Substitutions in an antibody against an Acinetobacter oxidoreductase

The target is an SDR family NAD(P)-dependent oxidoreductase from Acinetobacter baumannii.

Target sequence, possibly a single domain: MNIDLKGKVAVVSGGATLIGKAVVQALVSAGAHVAILDIDAKGKAIAESFNHDVMFIQTDLTSDAAIQQAVADIHQHLGEVSYLVNLACRACKLFC

Starting antibody Fv, with heavy and light chains each numbered sequentially: VH: DVQLQESGPGLVKPSQSLSLTCSVTGYSDTKYELLNWIRQFPGNKLEWMGYISSSGTLTYNPSLKNRVSITRDTSKNQFFLKLNSVTAEDTARYYCTRIVPIFFYWGQGTLVTVSA VL: DIVMTQSQKFMSTSVGDRVSITCKASQNVGYSLAWYQQKPGQSPKLLIYSAYTRATGVPDRFTGSGSGTDFTLTINNMKSEDLADYFCQQYASQLQTFGAGTKLELK

The two are predicted to dock like this:
Amino acid sequence: MNIDLKGKVAVVSGGATLIGKAVVQALVSAGAHVAILDIDAKGKAIAESFNHDVMFIQTDLTSDAAIQQAVADIHQHLGEVSYLVNLACRACKLFC
Amino acid sequence: DVQLQESGPGLVKPSQSLSLTCSVTGYSDTKYELLNWIRQFPGNKLEWMGYISSSGTLTYNPSLKNRVSITRDTSKNQFFLKLNSVTAEDTARYYCTRIVPIFFYWGQGTLVTVSA
Amino acid sequence: DIVMTQSQKFMSTSVGDRVSITCKASQNVGYSLAWYQQKPGQSPKLLIYSAYTRATGVPDRFTGSGSGTDFTLTINNMKSEDLADYFCQQYASQLQTFGAGTKLELK
Repeated sequence: MNIDLKGKVAVVSGGATLIGKAVVQALVSAGAHVAILDIDAKGKAIAESFNHDVMFIQTDLTSDAAIQQAVADIHQHLGEVSYLVNLACRACKLFC
Repeated sequence: DVQLQESGPGLVKPSQSLSLTCSVTGYSDTKYELLNWIRQFPGNKLEWMGYISSSGTLTYNPSLKNRVSITRDTSKNQFFLKLNSVTAEDTARYYCTRIVPIFFYWGQGTLVTVSA
Repeated sequence: DIVMTQSQKFMSTSVGDRVSITCKASQNVGYSLAWYQQKPGQSPKLLIYSAYTRATGVPDRFTGSGSGTDFTLTINNMKSEDLADYFCQQYASQLQTFGAGTKLELK
């Protein structure tokens, strides 16, 4: 099964995890450019392992101002966002 | 516009260290940049040597093992290559490059010859 | 290491021709492939990234195609200024690797 996302920009919120890296890999393999938004600085190393296709923006996802700035940075560097993959789950520790 | 210029000695003796400087001009956003060294051997083969990120994270080509180090001085807009224990096989044109997501900037390259 | 193979070291062509330069990766690299043009005495110039996207200022006669392991740079209506070396590069893995290059020459 091949999904074609050529030229699309995807945001992965809460992506600084092993699961987040796998989601980013799948998106990049399908041709997308990806922005990772997370408060956890480990997301920087994840983004850098994809060289040119992934950027990391350290973002407090509870702050509207931080999110607005992150979206502005994405638009400047990657272009208009087409997809959001939300991995930031506040209840995750109870159900995961 | 952003420009990159390599500088350093053009001749290095075997077993010594090769040291190069990349100067970046044209004041720009440094937040997402990766600063790379790439070399081109006689015969045109290109080899990526490594990068330093805006946060100081380092990644090196494993084929260079422990011989390579990359550092930066953000106050001078410079980053540096050091390659230890050089041999004639390290003779190449050395390029510095700057990547900001989907934008690629190359310096003009500087020739380094390793000879007795 | 992901080995990038450009099977033609030299290609003879004429002005006005359609030229196709190939690059094969030893492993699936998705779309994480770039093409560079290099003229004597100059640094490599980026033509194509993401396998198909032209860099800013690159004429539309240059097109990239392919994904996974098999990639092609096509030059439509070849011009004398296009005589150069062409390299592919994969950046899917942390260890970035380049093809050995293809030199375009006049017939």

However plausible, all structures and binding effects here are computed predictions, not measurements.

Problem 1. Heavy Pro101 only grazes target His52, Met55, His77 and Leu78. What follows from changing heavy proline 101 to valine?

Solution. The substitution is predicted to be beneficial, and this mutant becomes the reference for comparison. Valine packs against target Asp53, Val54, Met55 and Leu78 and forms a backbone-to-backbone hydrogen bond with Asp53. Its branched side chain and the backbone NH that proline lacks probably help seat the loop.

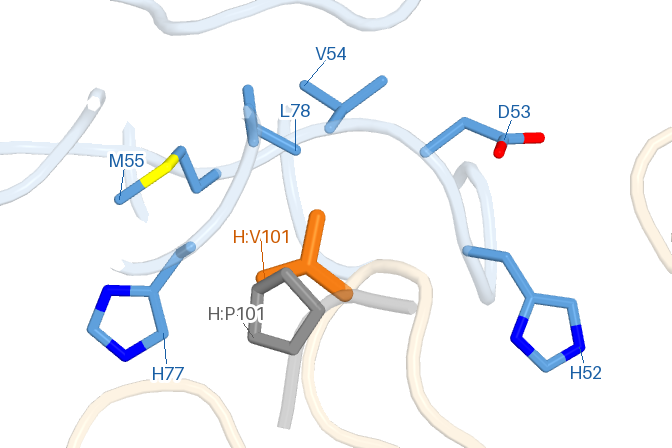
Heavy proline 101 (gray) to valine (orange), with target His52 through Met55, His77 and Leu78 in blue. Only one of the repeated predictions is pictured each time, with dashes for its possible hydrogen bonds; the text goes by what most predictions agree on, which may be fewer bonds.

Problem 2. Heavy Asp29 brushes target His77, heavy Ser55 touches target Lys44 and hydrogen-bonds to Glu48, and heavy Phe104 rests on target His52. What if heavy aspartate 29 goes to arginine, serine 55 to alanine and phenylalanine 104 to tyrosine?

Solution. This mutant is predicted to be deleterious and is dropped. Tyrosine gains a hydrogen bond to target His52, but alanine loses the Glu48 bond, arginine finds no lasting partner, and heavy Val101 loses contacts. The losses may outweigh the gain.

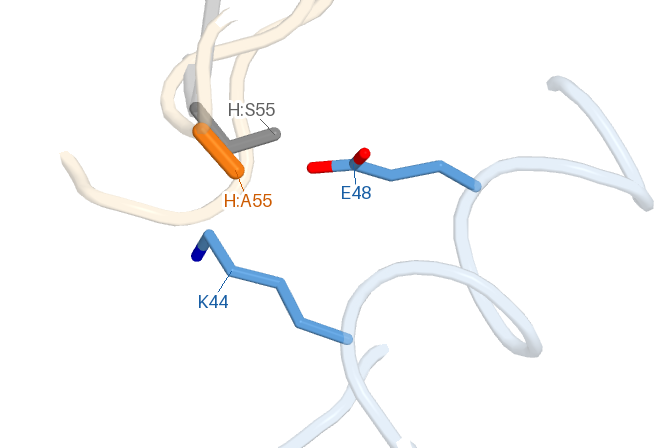
Heavy serine 55 to alanine, with target Lys44 and Glu48.

Problem 3. Heavy Leu58 has no consistent target contact. Does changing heavy leucine 58 to threonine matter?

Solution. The change is predicted to be neutral, so the reference stays. Threonine also lacks a lasting contact, which probably explains the indifference despite some shifts elsewhere.

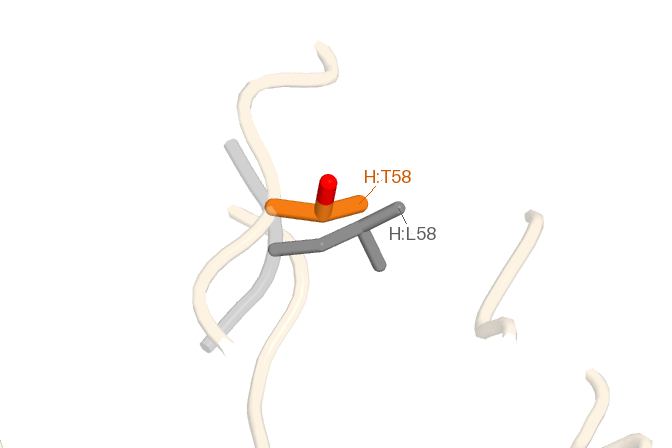
Heavy leucine 58 to threonine, with no target residue near enough to draw.

Problem 4. Heavy Tyr32 lies against target Met55, Ile57 and His77 and hydrogen-bonds to Asp73. Heavy Tyr51 bonds to target Glu48's backbone, and light Tyr31 covers target Lys6, Ala30 and Gly31. How do heavy tyrosines 32 and 51 to phenylalanine fare alongside light tyrosine 31 to lysine?

Solution. Together they are predicted to be strongly deleterious and are discarded. No reliable bound arrangement emerges. Lost hydroxyl bonds or lost ring packing could be responsible.

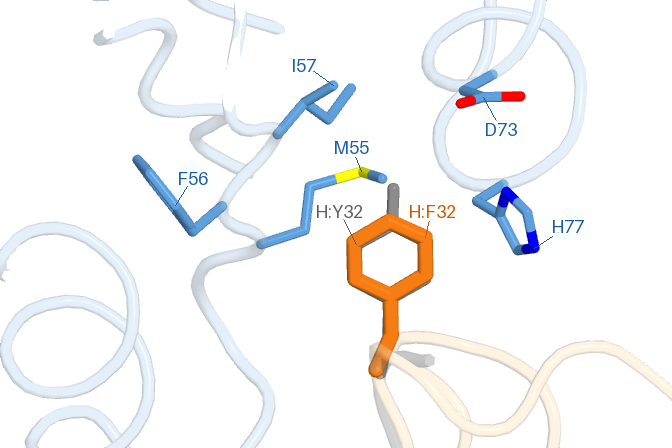
Heavy tyrosine 32 to phenylalanine, with target Met55, Ile57, Asp73 and His77.

Problem 5. Heavy Leu34 contacts target Asn51, while heavy Val100 scarcely reaches target His77. What comes of heavy leucine 34 to phenylalanine plus valine 100 to isoleucine?

Solution. Predicted to be beneficial, this mutant becomes the reference. Phenylalanine spans target Glu48, Asn51 and His52, and isoleucine packs against His77. The larger side chains plausibly fill spare room, although heavy Val101 loses its backbone bond. Neither substitution can be credited alone.

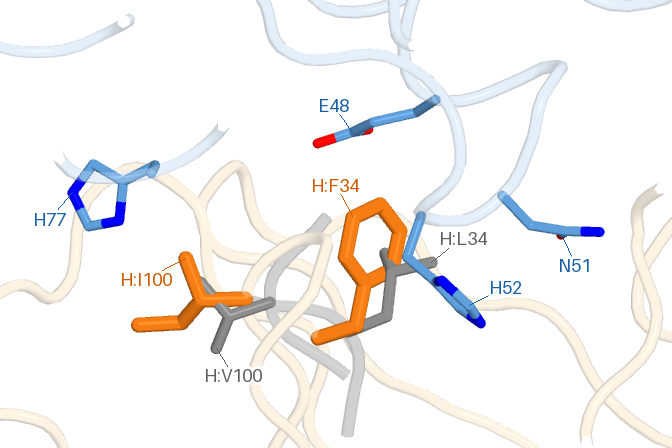
Heavy leucine 34 to phenylalanine and valine 100 to isoleucine, with target Glu48, Asn51, His52 and His77.

Problem 6. Heavy Ile99 sits against target His52, and heavy Phe103 skims target Gln76 and His77. What about heavy isoleucine 99 to leucine with phenylalanine 103 to aspartate?

Solution. The pair is predicted to be deleterious and is not kept. Leucine still meets target His52 and aspartate still skims His77, so the contacts offer little explanation.

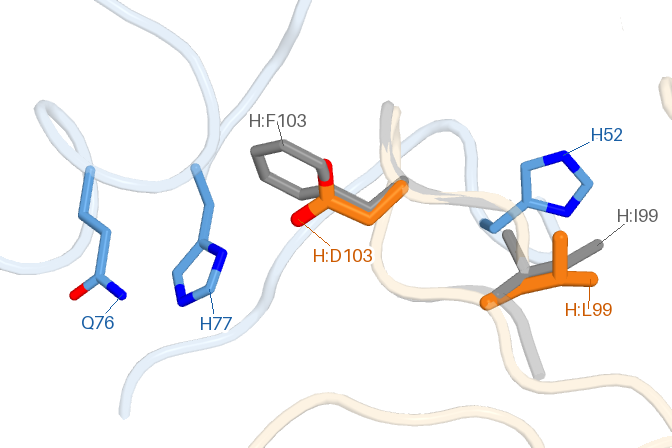
Heavy isoleucine 99 to leucine and phenylalanine 103 to aspartate, with target His52, Gln76 and His77.

Problem 7. Heavy Asp29 now hydrogen-bonds to target His77, and light Ser32 to target Asp53. What results from heavy aspartate 29 to isoleucine with light serine 32 to lysine?

Solution. The combination is predicted to be strongly deleterious, and the reference stands. The antibody cannot be placed with confidence, leaving the cause unresolved.

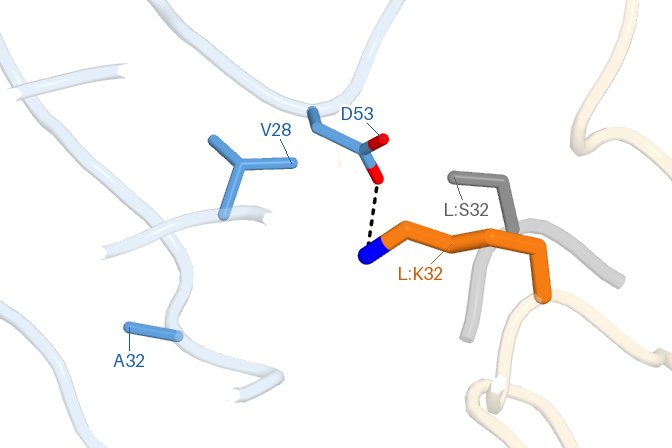
Light serine 32 to lysine, with target Val28, Ala32 and Asp53.

Problem 8. With light Ser32 still bonded to target Asp53, what does light serine 32 to lysine do alone?

Solution. Alone it is predicted to be beneficial, and it enters the reference. Lysine forms a salt bridge with target Asp53 and a hydrogen bond to Phe50's backbone, so its charge and reach probably both help. The previous result therefore points to heavy Ile29, by itself or in combination.

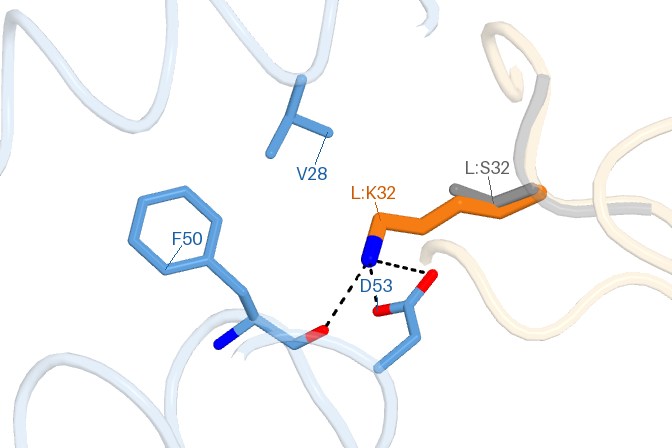
Light serine 32 to lysine, with target Val28, Phe50 and Asp53.

Problem 9. Heavy Ile99 still packs against target His52. How does heavy isoleucine 99 to leucine fare by itself?

Solution. It is predicted to be strongly deleterious, so isoleucine stays. Leucine retains the His52 contact, while heavy Val101 leaves target Met55 and the loop gains other contacts. These shifts do not clearly explain the penalty; isoleucine's branching near the backbone may support the loop's shape.

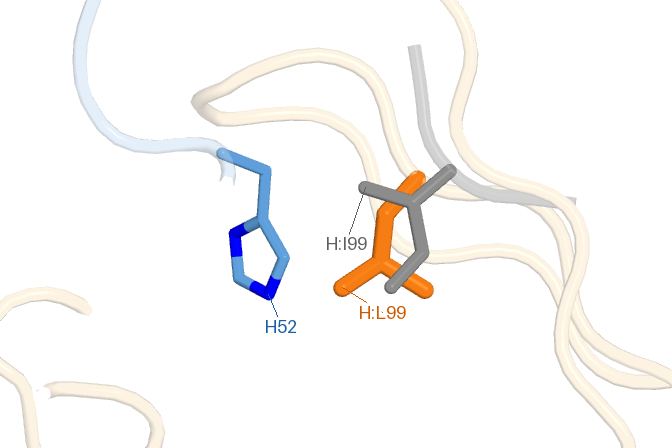
Heavy isoleucine 99 to leucine, with target His52.

Problem 10. Heavy Ser54 hydrogen-bonds to target Lys44, while light Thr53 and light Ser93 graze target His33 and Asn51, respectively. What follows from heavy serine 54 to aspartate, light threonine 53 to aspartate and light serine 93 to threonine?

Solution. The set is predicted to be beneficial and joins the reference. Heavy Asp54 forms a salt bridge with target Lys44, despite the like charge of nearby Glu48. Light Asp53 hydrogen-bonds to target His33, and light Thr93's backbone to target Asn51. Any of these could contribute.

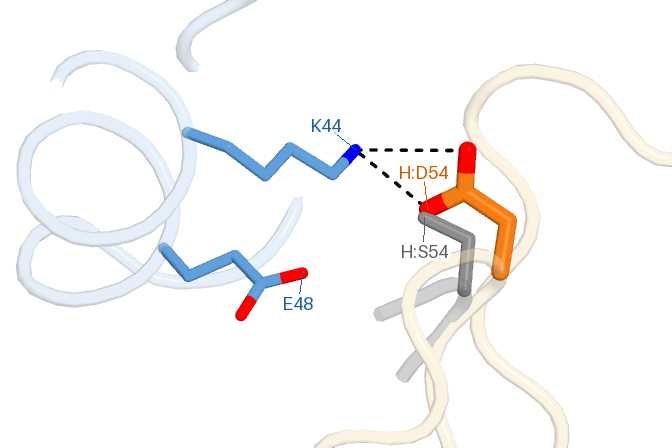
Heavy serine 54 to aspartate, with target Lys44 and Glu48.

Problem 11. Heavy Asp54 pairs with target Lys44 but lies near Glu48. What happens on changing heavy aspartate 54 to lysine?

Solution. Reversing the charge is predicted to be deleterious, and aspartate is retained. Lysine finds no stable partner, even in target Glu48. Losing the bridge to Lys44, and perhaps being repelled by it, is the likely cost.

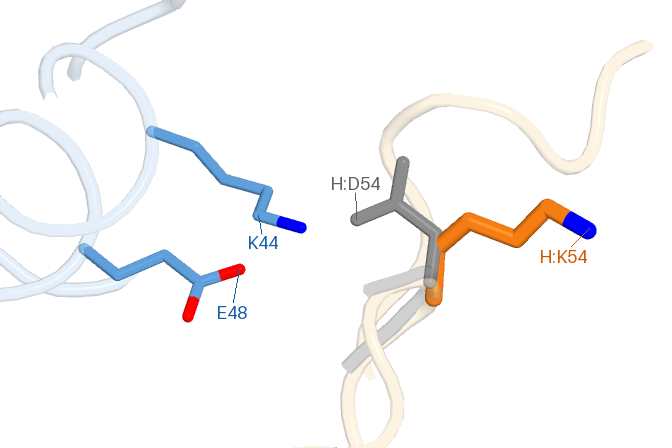
Heavy aspartate 54 to lysine, with target Lys44 and Glu48.

Problem 12. Heavy Asp54 bridges to target Lys44. Heavy Val101 contacts target Asp53, Met55, His77 and Leu78, its backbone bonding to His52. Light Tyr31 covers target Lys6 and Ser29 through Gly31. What about heavy aspartate 54 to serine, heavy valine 101 to isoleucine and light tyrosine 31 to asparagine?

Solution. This mutant, predicted to be strongly deleterious, is set aside. Serine only hydrogen-bonds to target Lys44, isoleucine loses His52 and Asp53, and asparagine trades ring packing for a bond to Gly31's backbone. Light Tyr52 also leaves target Gly7, suggesting damage spread across the interface.

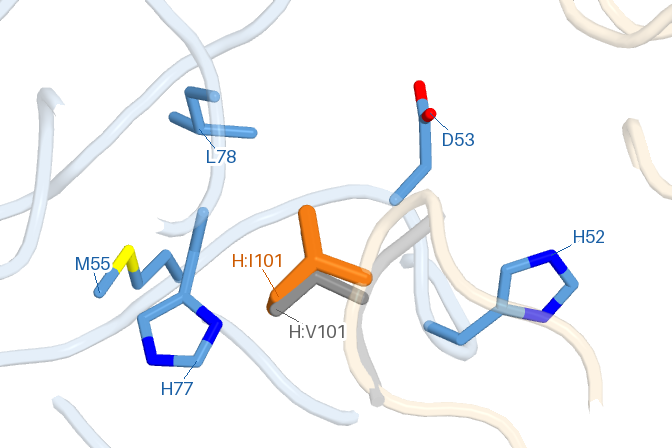
Heavy valine 101 to isoleucine, with target His52, Asp53, Met55, His77 and Leu78.

Problem 13. Light Ser50 makes glancing contact with target His33 and Asp53. What is the effect of light serine 50 to alanine?

Solution. The effect is predicted to be neutral, leaving the reference unchanged. Alanine still grazes target His33, and the hydroxyl apparently contributes little.

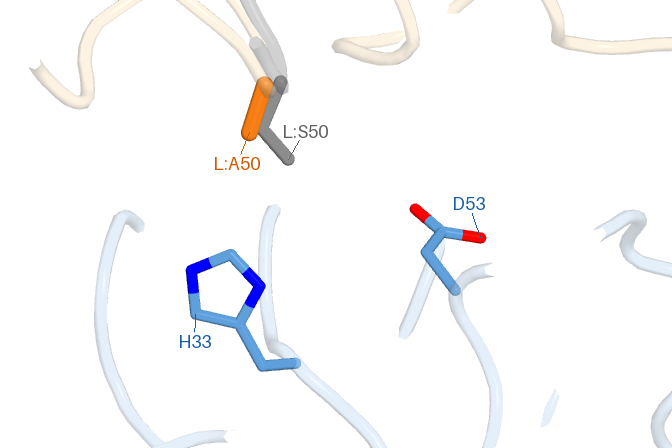
Light serine 50 to alanine, with target His33 and Asp53.

Problem 14. Heavy Phe34 spans target Glu48, Asn51 and His52. How does heavy phenylalanine 34 to tyrosine compare?

Solution. Adding the hydroxyl is predicted to be neutral, and phenylalanine stays. Tyrosine packs only against target His52, which may be the ring contact that matters most.

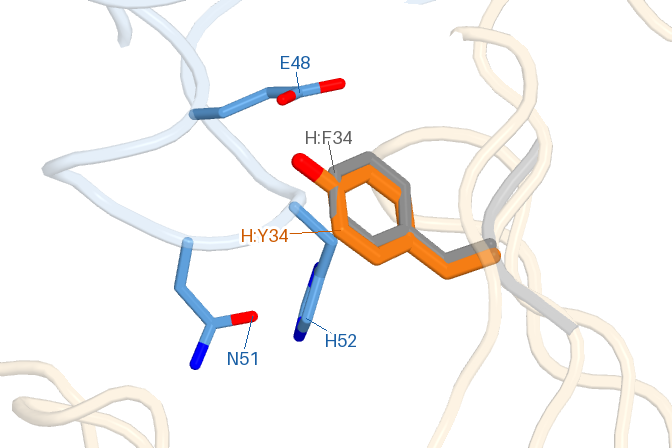
Heavy phenylalanine 34 to tyrosine, with target Glu48, Asn51 and His52.

Problem 15. Heavy Phe34 packs as before, and light Lys32 engages target Asp53 and Phe50. Light Tyr52 rests on target Lys6 and Gly7, bonding to the Gly7 and Gly31 backbones. What comes of heavy phenylalanine 34 to leucine, light lysine 32 to tyrosine and light tyrosine 52 to aspartate?

Solution. The trio is predicted to be strongly deleterious and is abandoned. No dependable complex results. Removing a salt bridge along with established ring packing is a plausible cause.

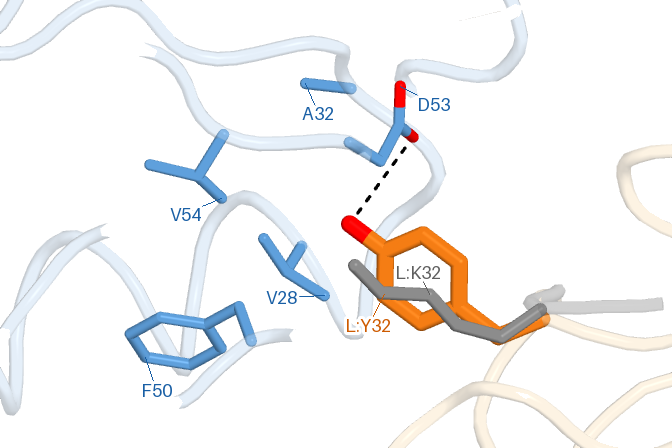
Light lysine 32 to tyrosine, with target Val28, Phe50 and Asp53.

Problem 16. Heavy Asp54 pairs with target Lys44. Light Tyr91 leans on target His52, its backbone bonding to Asn51. What if heavy aspartate 54 goes to glutamine and light tyrosine 91 to leucine?

Solution. The reference holds, as the pair is predicted to be deleterious. Glutamine reduces the salt bridge to a hydrogen bond, while leucine keeps the backbone bond but loses target His52. Either loss could matter.

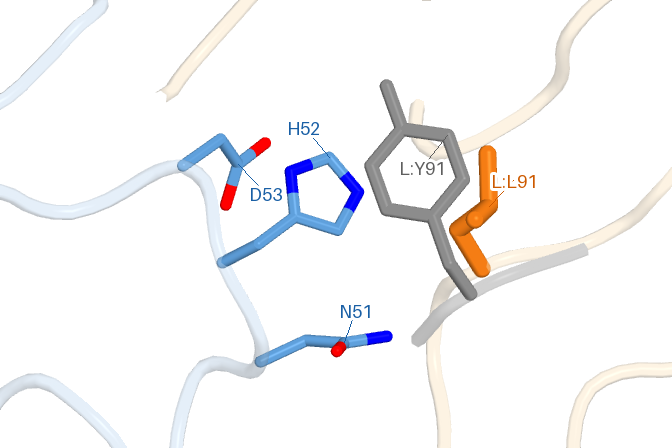
Light tyrosine 91 to leucine, with target Asn51, His52 and Asp53.

Problem 17. Heavy Tyr32 contacts target Met55, Ile57 and His77 and hydrogen-bonds to Asp73. What does heavy tyrosine 32 to arginine do?

Solution. Arginine is predicted to be deleterious and is not adopted. It keeps target Met55, bonds to Phe56's backbone and bridges to Asp73, but loses Ile57 and His77. Heavy Lys31 meanwhile loses its own bridge to target Asp73, so the mutant seems to sacrifice packing merely to swap charge partners.

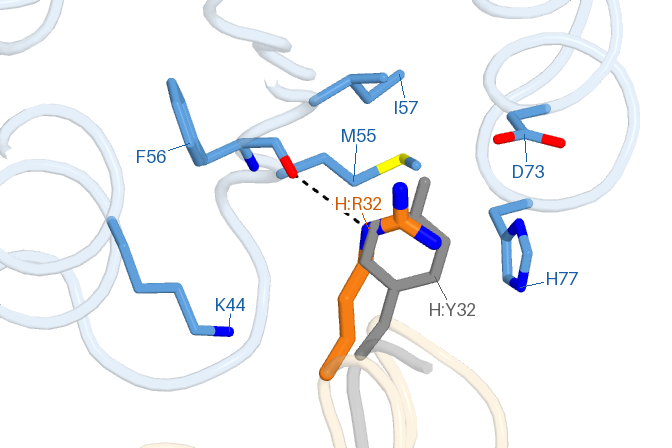
Heavy tyrosine 32 to arginine, with target Met55, Phe56, Ile57, Asp73 and His77.

Problem 18. Heavy Ser55 touches target Lys44 and bonds to Glu48, light Tyr31 covers target Lys6 and Ser29 through Gly31, and light Ser50 brushes target His33 and Asp53. How do heavy serine 55 to isoleucine, light tyrosine 31 to lysine and light serine 50 to proline fare?

Solution. They are jointly predicted to be strongly deleterious and are rejected. Isoleucine touches target Lys44 and Glu48 without the hydrogen bond, lysine contacts only Ala30, and proline grazes His33. Light Tyr52 again leaves target Gly7. Every mutant replacing light Tyr31 fares badly, suggesting that its ring matters, though none isolates it.

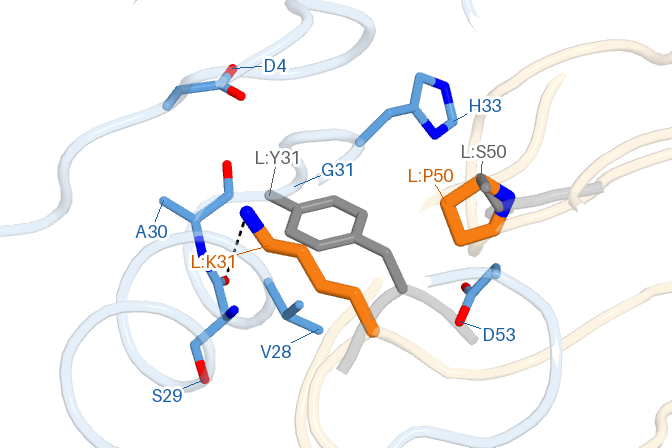
Light tyrosine 31 to lysine and serine 50 to proline, with target Ser29, Ala30, Gly31 and His33.

The best design is mutant 10. It carries heavy Phe34, Asp54, Ile100 and Val101 with light Lys32, Asp53 and Thr93, together predicted to be strongly beneficial relative to the start.

Final sequence: VH: DVQLQESGPGLVKPSQSLSLTCSVTGYSDTKYEFLNWIRQFPGNKLEWMGYISDSGTLTYNPSLKNRVSITRDTSKNQFFLKLNSVTAEDTARYYCTRIIVIFFYWGQGTLVTVSA VL: DIVMTQSQKFMSTSVGDRVSITCKASQNVGYKLAWYQQKPGQSPKLLIYSAYDRATGVPDRFTGSGSGTDFTLTINNMKSEDLADYFCQQYATQLQTFGAGTKLELK

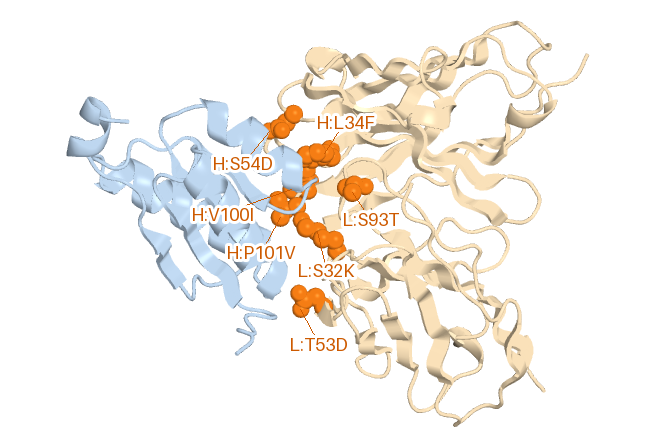
The final complex, with the target pale blue, the antibody pale orange and side chains that differ from the start as orange spheres.

The predictions favor close packing around target His52, supplied by an aromatic ring at heavy 34, isoleucine rather than leucine at heavy 99, heavy Phe104 and light Tyr91. Around target Met55, His77 and Leu78, they favor heavy Val101 and its hydrophobic neighbors, alongside heavy Tyr32. Light Tyr31 and Tyr52 appear to suit the target's Lys6 and Gly31 loops, although that evidence comes from combined substitutions.

They also favor complementary charges: lysine at light 32 for target Asp53, aspartate at heavy 54 for target Lys44, and the existing heavy Lys31 for target Asp73. Small hydroxyl side chains at heavy 53, 55 and 57 serve target Glu48. Heavy 58 and light 50 tolerate the substitutions tried. For predicted binding, avoid lysine at heavy 54, proline at heavy 101, nonaromatic replacements for the packing tyrosines and, more tentatively, removal of heavy Asp29.